# Designing a minibinder for 4a-hydroxytetrahydrobiopterin dehydratase

The target is a bacterial 4a-hydroxytetrahydrobiopterin dehydratase.

Target sequence: MATPRPLSSPDITRRLNQALPRWRHQDGALRRDYRTSGWRATLLAANAIAHLAELAWHHPELELGYDHVGIRLSTHSAGGVTDLDLALAEEIERWLEWRPEPDSPLSGTPAEHAYLIDDAG

Starting binder: SKEQEELIRRYGFTARIRMDDDLPGGYEVEVSRPDPDDEDTDEDFALFDRLMKEYASDLMKFLRQ

The predicted pose of the binder on its target:
């Protein structure tokens, strides 16, 4: 079993700026916080992230509050952040932020029913 | 569950869930409250701890079987 080696902080920052601008490298881990519309939405998001983690066989630490989900990703056996963490972070972001294309027969969630709340930035 | 939601809304409890093959059962749940010294919430905090462990256990049984 080959564990990727930890990435340097400059490389991590560059990768986040390129692909994951709402994720940050903090305290030896990749971190992302999603605001939610309430506890049921928090659990829905947690279930979705757990599903992806199980399929990827790489698992984050989740912090669940009433209206937020905190995600922390690192590779403990490597002692830091690796390509495994970045790859899973990209899938989490892509899946939770996925919306139907404008020409799709799927209309997407109406704004008044949104369960993930963007911070406009 | 409605019980989890009410406890969080009333007291601001949070739960940290860590999944790791090295852990017994493959996961760990740690619950927190804003004031750890607030003994008036002890019973409800213990209930929240149990409910969150049940949630994590149910989720892991579904995923891992």
């Amino acid at each position: 079993m080959a564990t990727p080696r930890p990435l340097s902080s400059p490389d991590i920052t560059r990768r986040l700026n390129q692909a994951l601008p709402r994720w940050r490298h903090q305290d030896g881990a990749l971190r992302r916080d999603y605001r939610t519309s309430g506890w049921r939405a928090t659990l829905l998001a947690a279930n979705a992230i757990a599903h992806l983690a199980e399929l990827a066989w790489h698992h984050p630490e989740l912090e669940l509050g009433y209206d937020h989900v905190g995600i922390r990703l690192s590779t403990h056996s490597a002692g830091g952040v690796t390509d495994l963490d970045l790859a899973l972070a990209e899938e989490i972001e892509r899946w939770l932020e996925w919306r139907p294309e404008p020409d799709s027969p799927l209309s997407g969630t109406p704004a008044e029913h949104a369960y993930l709340i963007d911070d406009a930035g | 569950s409605k019980e989890q939601e009410e406890l969080i809304r009333r007291y601001g409890f949070t739960a940290r869930i860590r999944m790791d093959d090295d852990l017994p059962g493959g996961y760990e749940v740690e619950v927190s409250r804003p004031d750890p010294d607030d003994e008036d919430t002890d019973e409800d905090f213990a209930l929240f701890d149990r409910l969150m462990k049940e949630y994590a256990s149910d989720l892991m049984k579904f995923l891992r079987q």

All structures and effects described here come from computational prediction rather than measurement.

## The second helix and the strand

Problem 1. Would the binder mutations p.Tyr55Phe/p.Arg64Lys hurt how it sticks to the target?

Solution. No, little effect is predicted, so the start remains the working design. Phe55 still rests on target Leu43 but lacks the hydroxyl that hydrogen-bonds to target Asn47. Lys64 only grazes target Glu54, giving up arginine's salt bridge there and its packing against target Trp57. These contacts seem dispensable here.

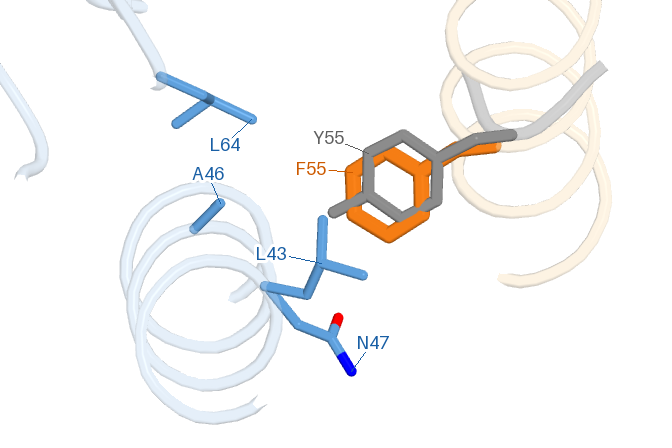
Binder p.Tyr55Phe, old side chain gray and new orange, with target Leu43, Ala46 and Asn47 in blue. Here and below, any dashes link polar atoms that lie close in one sampled model; some don't hold up in repeat predictions, and the text doesn't count them.

Problem 2. Classify binding after p.Arg16Lys/p.Ile17Lys/p.Arg64Tyr as increased, decreased or unchanged.

Solution. Decreased, in the prediction, with no reliable placement of the binder. In the working design, Arg16 and Arg64 form salt bridges with target Glu61 and Glu54, and Ile17's backbone pairs with target Leu62. A charge replacing hydrophobic isoleucine may unsettle that pairing.

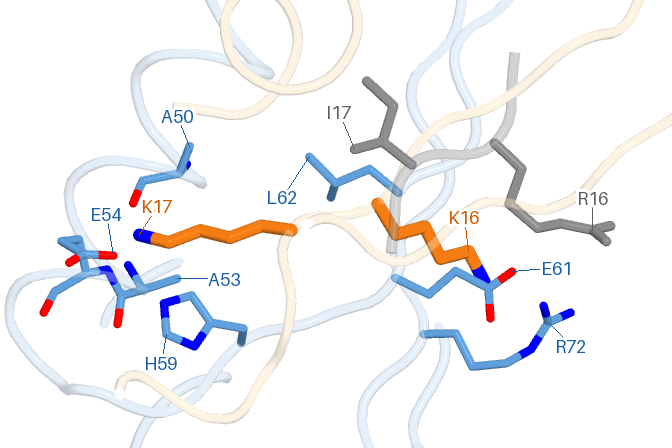
Binder p.Arg16Lys/p.Ile17Lys, laid onto the earlier pose, with target Glu61 and Leu62.

## The loop and the second helix

Problem 3. Does p.Pro24Gly/p.Met52Ile improve binding, or is it a liability?

Solution. Neither; it is predicted to be about neutral. Binder position 24 makes no lasting target contact either way, and Ile52, like methionine, offers target Trp39 a hydrophobic surface. Binder Arg64 stops packing against target Glu54, at no evident cost.

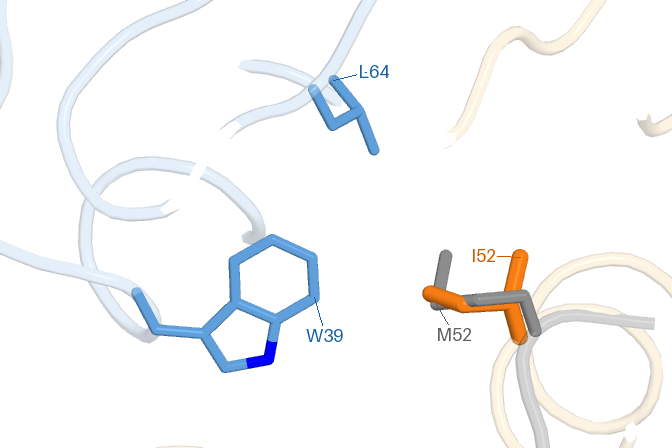
Binder p.Met52Ile with target Trp39 and Leu64.

Problem 4. Would p.Asp21Pro/p.Met52Ile tighten or loosen the grip on the target?

Solution. Tighten it greatly, as modelled, and this becomes the working design. Asp21 lies against target Trp57, whereas Pro21 also reaches target His59. Ile52 stays on target Trp39, where binder Phe48 gains packing and Gln4 loses it, and binder Met19 now meets target Leu62. Since Ile52 also appears in the neutral third trial, proline is the likelier cause: its rigid, uncharged ring may suit the aromatic surface.

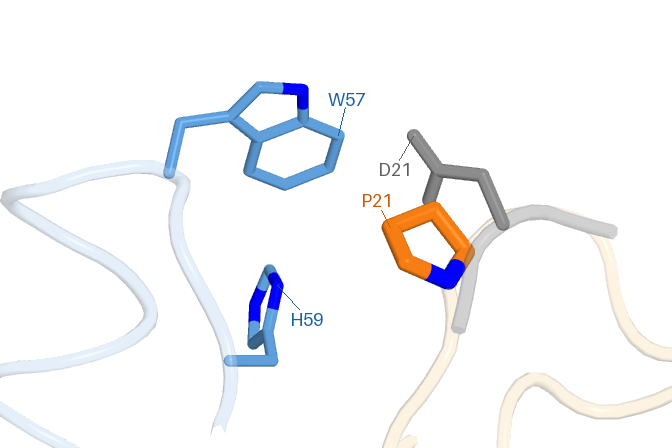
Binder p.Asp21Pro with target Trp57 and His59.

Problem 5. Quick check on p.Pro21Trp/p.Leu59Met/p.Leu63Tyr: gain, loss or wash?

Solution. A large predicted loss, leaving the binding position uncertain. The working design's Leu59 and Leu63 cover the small target Ala50, and Pro21 fits against target Trp57 and His59. Longer or bulkier replacements may crowd either patch.

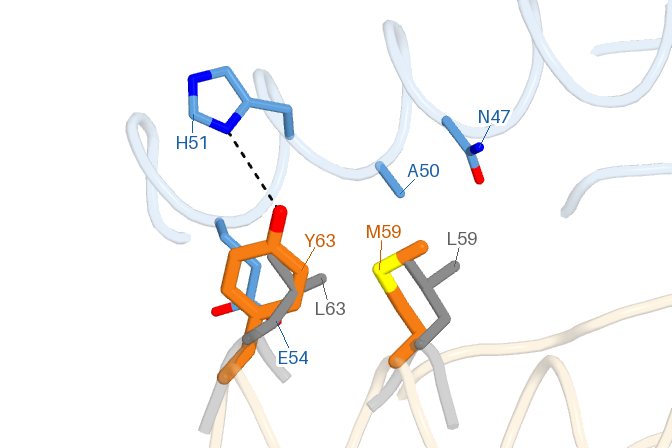
Binder p.Leu59Met/p.Leu63Tyr with target Ala50, His51 and Glu54.

Problem 6. Is p.Pro21Asp/p.Leu51Ala/p.Tyr55Phe likely to make the binder stickier?

Solution. No, it is expected to be far less sticky, and no dependable complex emerges. Phe55 is tolerated in the first trial, so suspicion falls on losing proline beside target Trp57 and His59. Binder Leu51 has no stable target contact, though trimming it could weaken the fold.

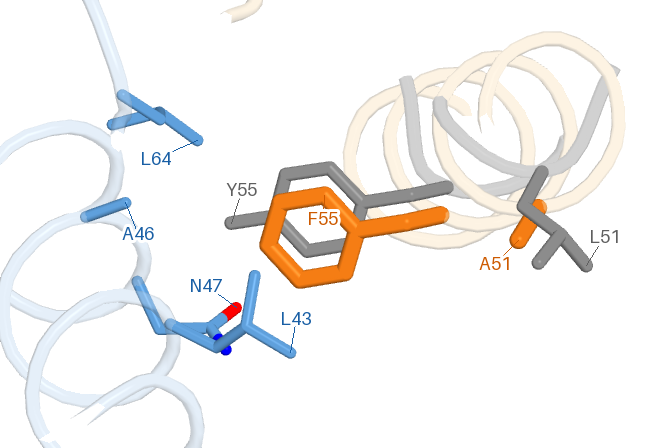
Binder p.Leu51Ala/p.Tyr55Phe with target Leu43 and Asn47.

## The strand, helices and neighbouring loops

Problem 7. Would p.Thr14Asn/p.Arg16Trp hurt how this binder sticks?

Solution. Yes, it is predicted to hurt badly, and the variant cannot be placed with confidence. Thr14 only skims the target strand around Leu64, while Arg16 pairs with target Glu61. Exchanging that salt bridge for a bulky neutral ring is a plausible cause, although asparagine also suits strands less well than threonine.

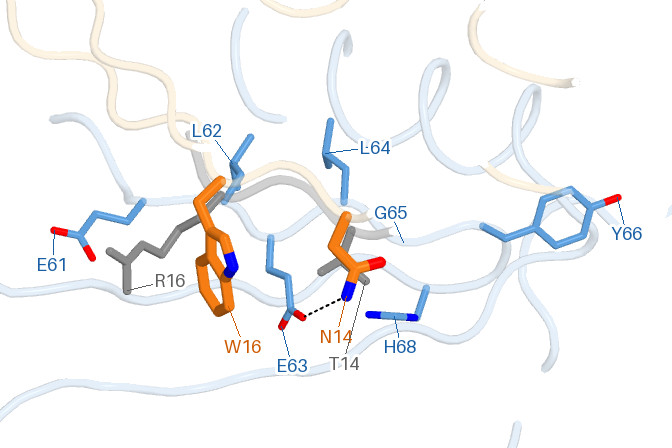
Binder p.Thr14Asn/p.Arg16Trp with target Glu61, Glu63 and Leu64.

Problem 8. Is binding increased, decreased or unchanged by p.Glu5Asp/p.Tyr55Ala/p.Leu59Phe?

Solution. Computed binding is sharply decreased. Asp5 keeps glutamate's contact with target Trp39. However, Ala55 loses tyrosine's hold on target Leu43 and Asn47, and Phe59 fails to replace leucine on target Ala50. The damage probably lies where these binder and target helices meet.

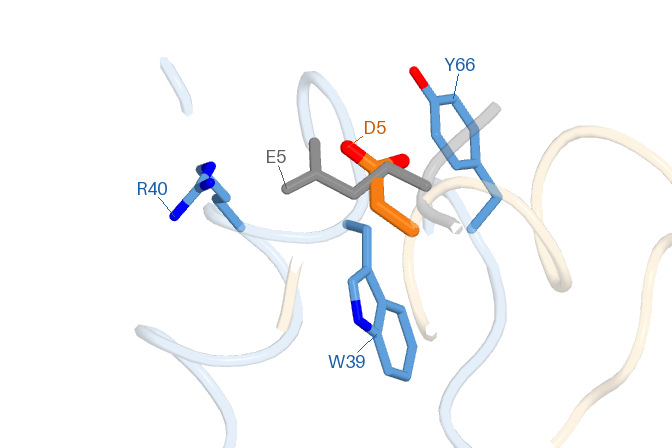
Binder p.Glu5Asp with target Trp39, Arg40 and Tyr66.

Problem 9. Is p.Arg9Met/p.Pro21Lys an improvement or a liability?

Solution. A serious predicted liability. Met9 lies against target Tyr66 as arginine does, but flexible Lys21 keeps only target Trp57, losing His59. Binder Phe48 also leaves target Trp39. New packing by binder Gln4 on target Trp39 and binder Ile8 on target Gly65 apparently cannot compensate.

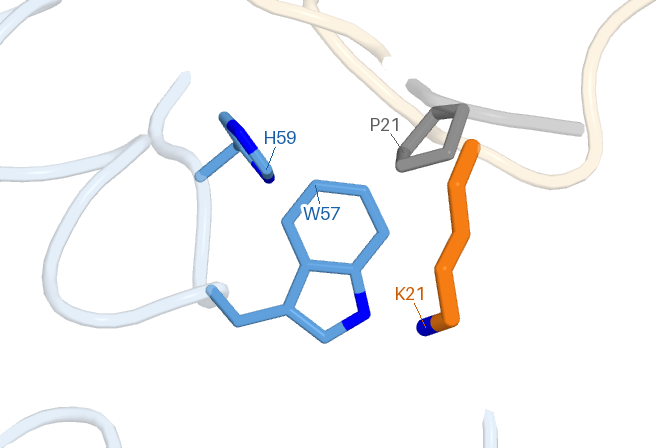
Binder p.Pro21Lys with target Trp57 and His59.

Problem 10. Would p.Phe13Glu/p.Pro21Ala/p.Leu63Arg tighten or loosen the grip?

Solution. Loosen it greatly, by prediction, with no trustworthy bound arrangement. Phe13 ordinarily brushes the target around Gly65, and Leu63 sits against target Ala50 and Glu54. Charging these hydrophobic positions could be costly, as could losing proline's rigidity.

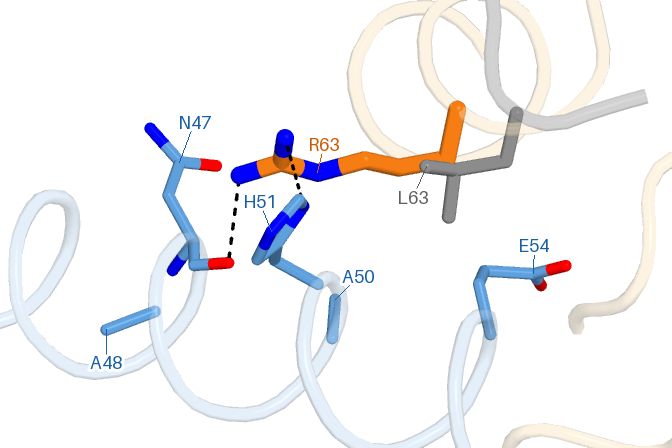
Binder p.Leu63Arg with target Ala50, His51 and Glu54.

## The first helix and its surroundings

Problem 11. Is p.Ile8Val/p.Arg18Lys/p.Pro21Leu likely to make the binder stickier?

Solution. No, it is modelled as less sticky. Val8 retains target Trp39 and Tyr66, Lys18 remains peripheral near target Glu61, and Leu21 retains target Trp57 and His59. Binder Gln4 and Met19 even gain hydrogen bonds to target Trp39 and Pro60, respectively. The contacts do not explain the decline; proline's backbone constraint may matter.

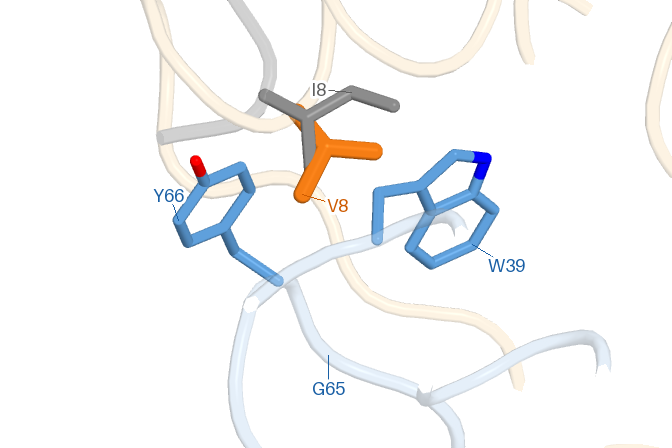
Binder p.Ile8Val with target Trp39, Gly65 and Tyr66.

Problem 12. Quick check on p.Ile8Ala/p.Ser57Arg/p.Phe62Ala: gain, loss or wash?

Solution. A predicted gain, and all three mutations enter the working design. The smaller Ala8 still meets target Trp39 and Tyr66, while binder positions 57 and 62 have no persistent target contact before or after. Binder Gln4 and Met19 gain the same hydrogen bonds as in the previous trial, so those alone cannot explain the benefit.

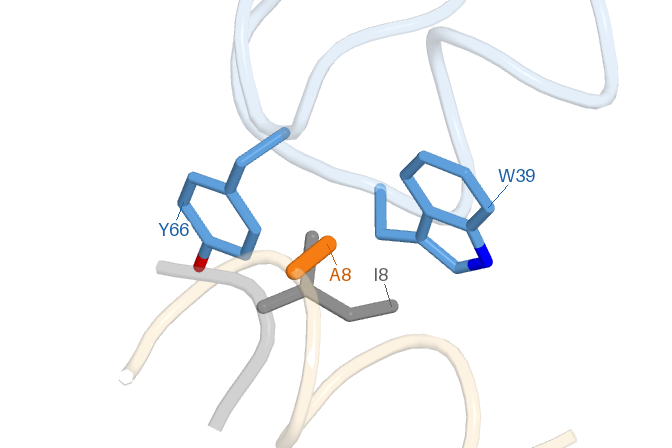
Binder p.Ile8Ala with target Trp39 and Tyr66.

Problem 13. Would p.Arg9Phe/p.Ala15Val hurt how this binder sticks?

Solution. Yes, it is predicted to hurt. Phe9 preserves packing against target Tyr66, and Val15 preserves the backbone hydrogen bond to target Leu64, but binder Arg64 loses its salt bridge with target Glu54. The new shapes may shift how the binder sits, though the cause is unclear.

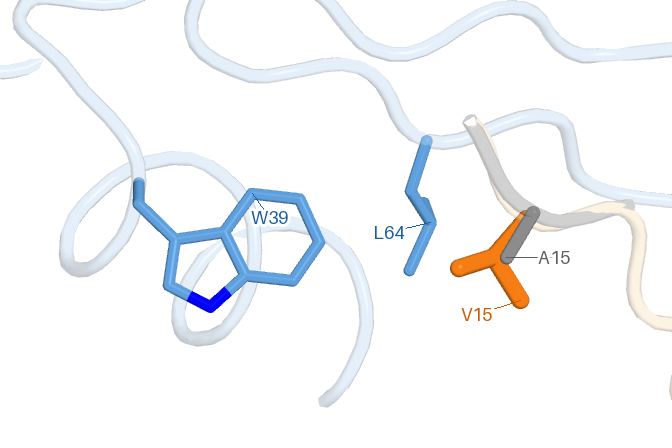
Binder p.Ala15Val with target Trp39 and Leu64.

Problem 14. Classify binding after p.Glu5Leu/p.Arg9Trp/p.Met19Ser as increased, decreased or unchanged.

Solution. Greatly decreased, as computed, without a credible docking position. The working design's Met19 nestles against target Ala50, His59 and Pro60, a space that small, polar serine probably cannot fill. Replacing binder Glu5 and Arg9, which touch target Trp39 and Tyr66 respectively, may also contribute.

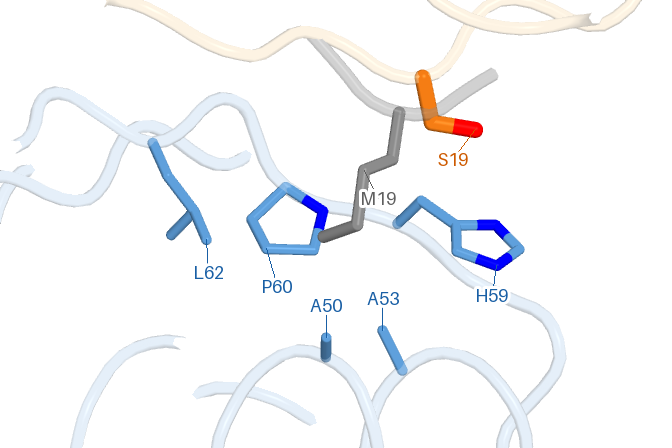
Binder p.Met19Ser with target Ala50, His59, Pro60 and Leu62.

Problem 15. Does p.Ser1Pro/p.Arg9Lys/p.Ile52Met improve binding, or is it a liability?

Solution. It greatly improves predicted binding and becomes the working design. Each position keeps its partner: Pro1 grazes target Trp39, Lys9 lies on target Tyr66, and Met52 rests on target Trp39. Binder Thr14 and Arg18 gain packing against target Leu64 and Glu61, while binder Met19 loses its backbone hydrogen bond to target Pro60. The strand may sit more snugly, but no single mutation can be credited.

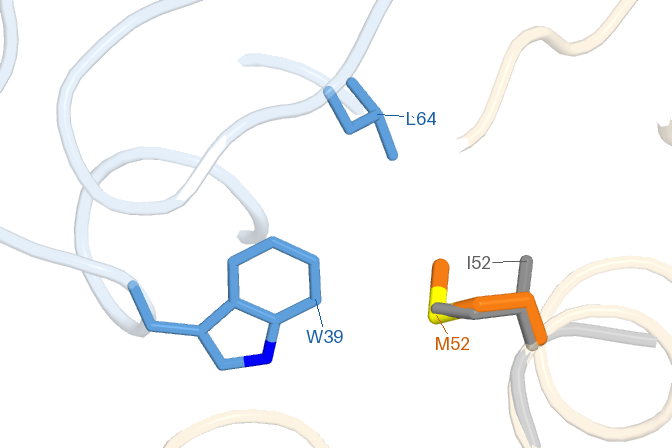
Binder p.Ile52Met with target Trp39 and Leu64.

## The target's glutamates

Problem 16. Would p.Arg16Tyr/p.Leu59Val/p.Arg64Leu tighten or loosen the grip?

Solution. Loosen it severely, according to the prediction. Tyr16 trades the salt bridge with target Glu61 for a hydrogen bond and packing with target Glu63. Leu64 touches target Glu54 but cannot pair with its charge, and the shorter Val59 leaves target Ala50, merely brushing Asn47. Lost charge pairing and poorer packing probably combine.

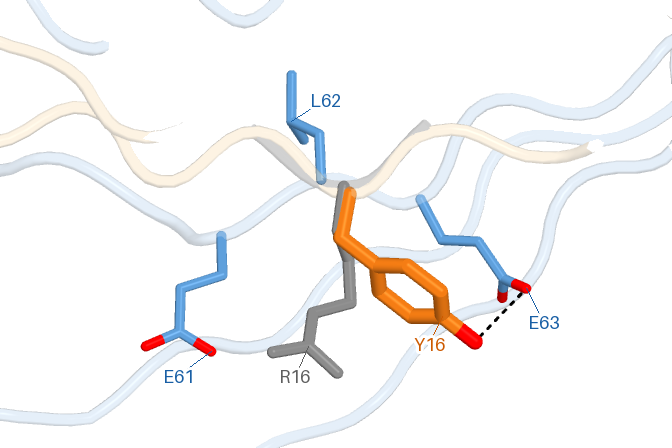
Binder p.Arg16Tyr with target Glu61, Leu62 and Glu63.

## What the target wants

The best design comes from trial 15 and ranks far above the start in predicted binding. It carries p.Ser1Pro/p.Ile8Ala/p.Arg9Lys/p.Asp21Pro/p.Ser57Arg/p.Phe62Ala.

Its sequence: PKEQEELAKRYGFTARIRMDPDLPGGYEVEVSRPDPDDEDTDEDFALFDRLMKEYARDLMKALRQ

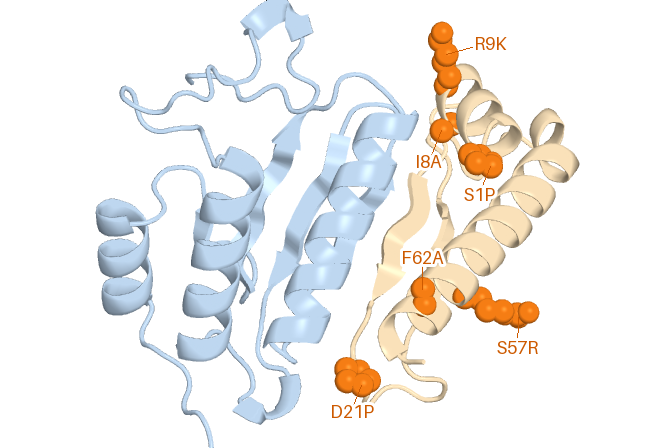
The whole complex, target pale blue and binder pale orange, with side chains that differ from the start as orange spheres.

The predictions favor a binder strand whose Ala15 and Ile17 backbones pair with target Leu64 and Leu62, with Arg16 offering a positive charge to target Glu61. In the adjoining binder loop, they favor hydrophobic Met19 and a rigid Pro21 against target Trp57 and His59.

On the binder helices, they favor leucines at 59 and 63 over target Ala50, and an aromatic ring at 55 against target Leu43. Small Ala8, long Lys9 and hydrophobic Met52 suit the patch formed by target Trp39 and Tyr66. Binder Arg64 complements target Glu54, although lysine is tolerated in the starting design.

The predictions argue against replacing binder Arg16, Pro21, Leu59 or Leu63, charging Ile17, or shrinking Met19 or Tyr55 to a small side chain. Because every trial combines mutations, each of these preferences remains an inference.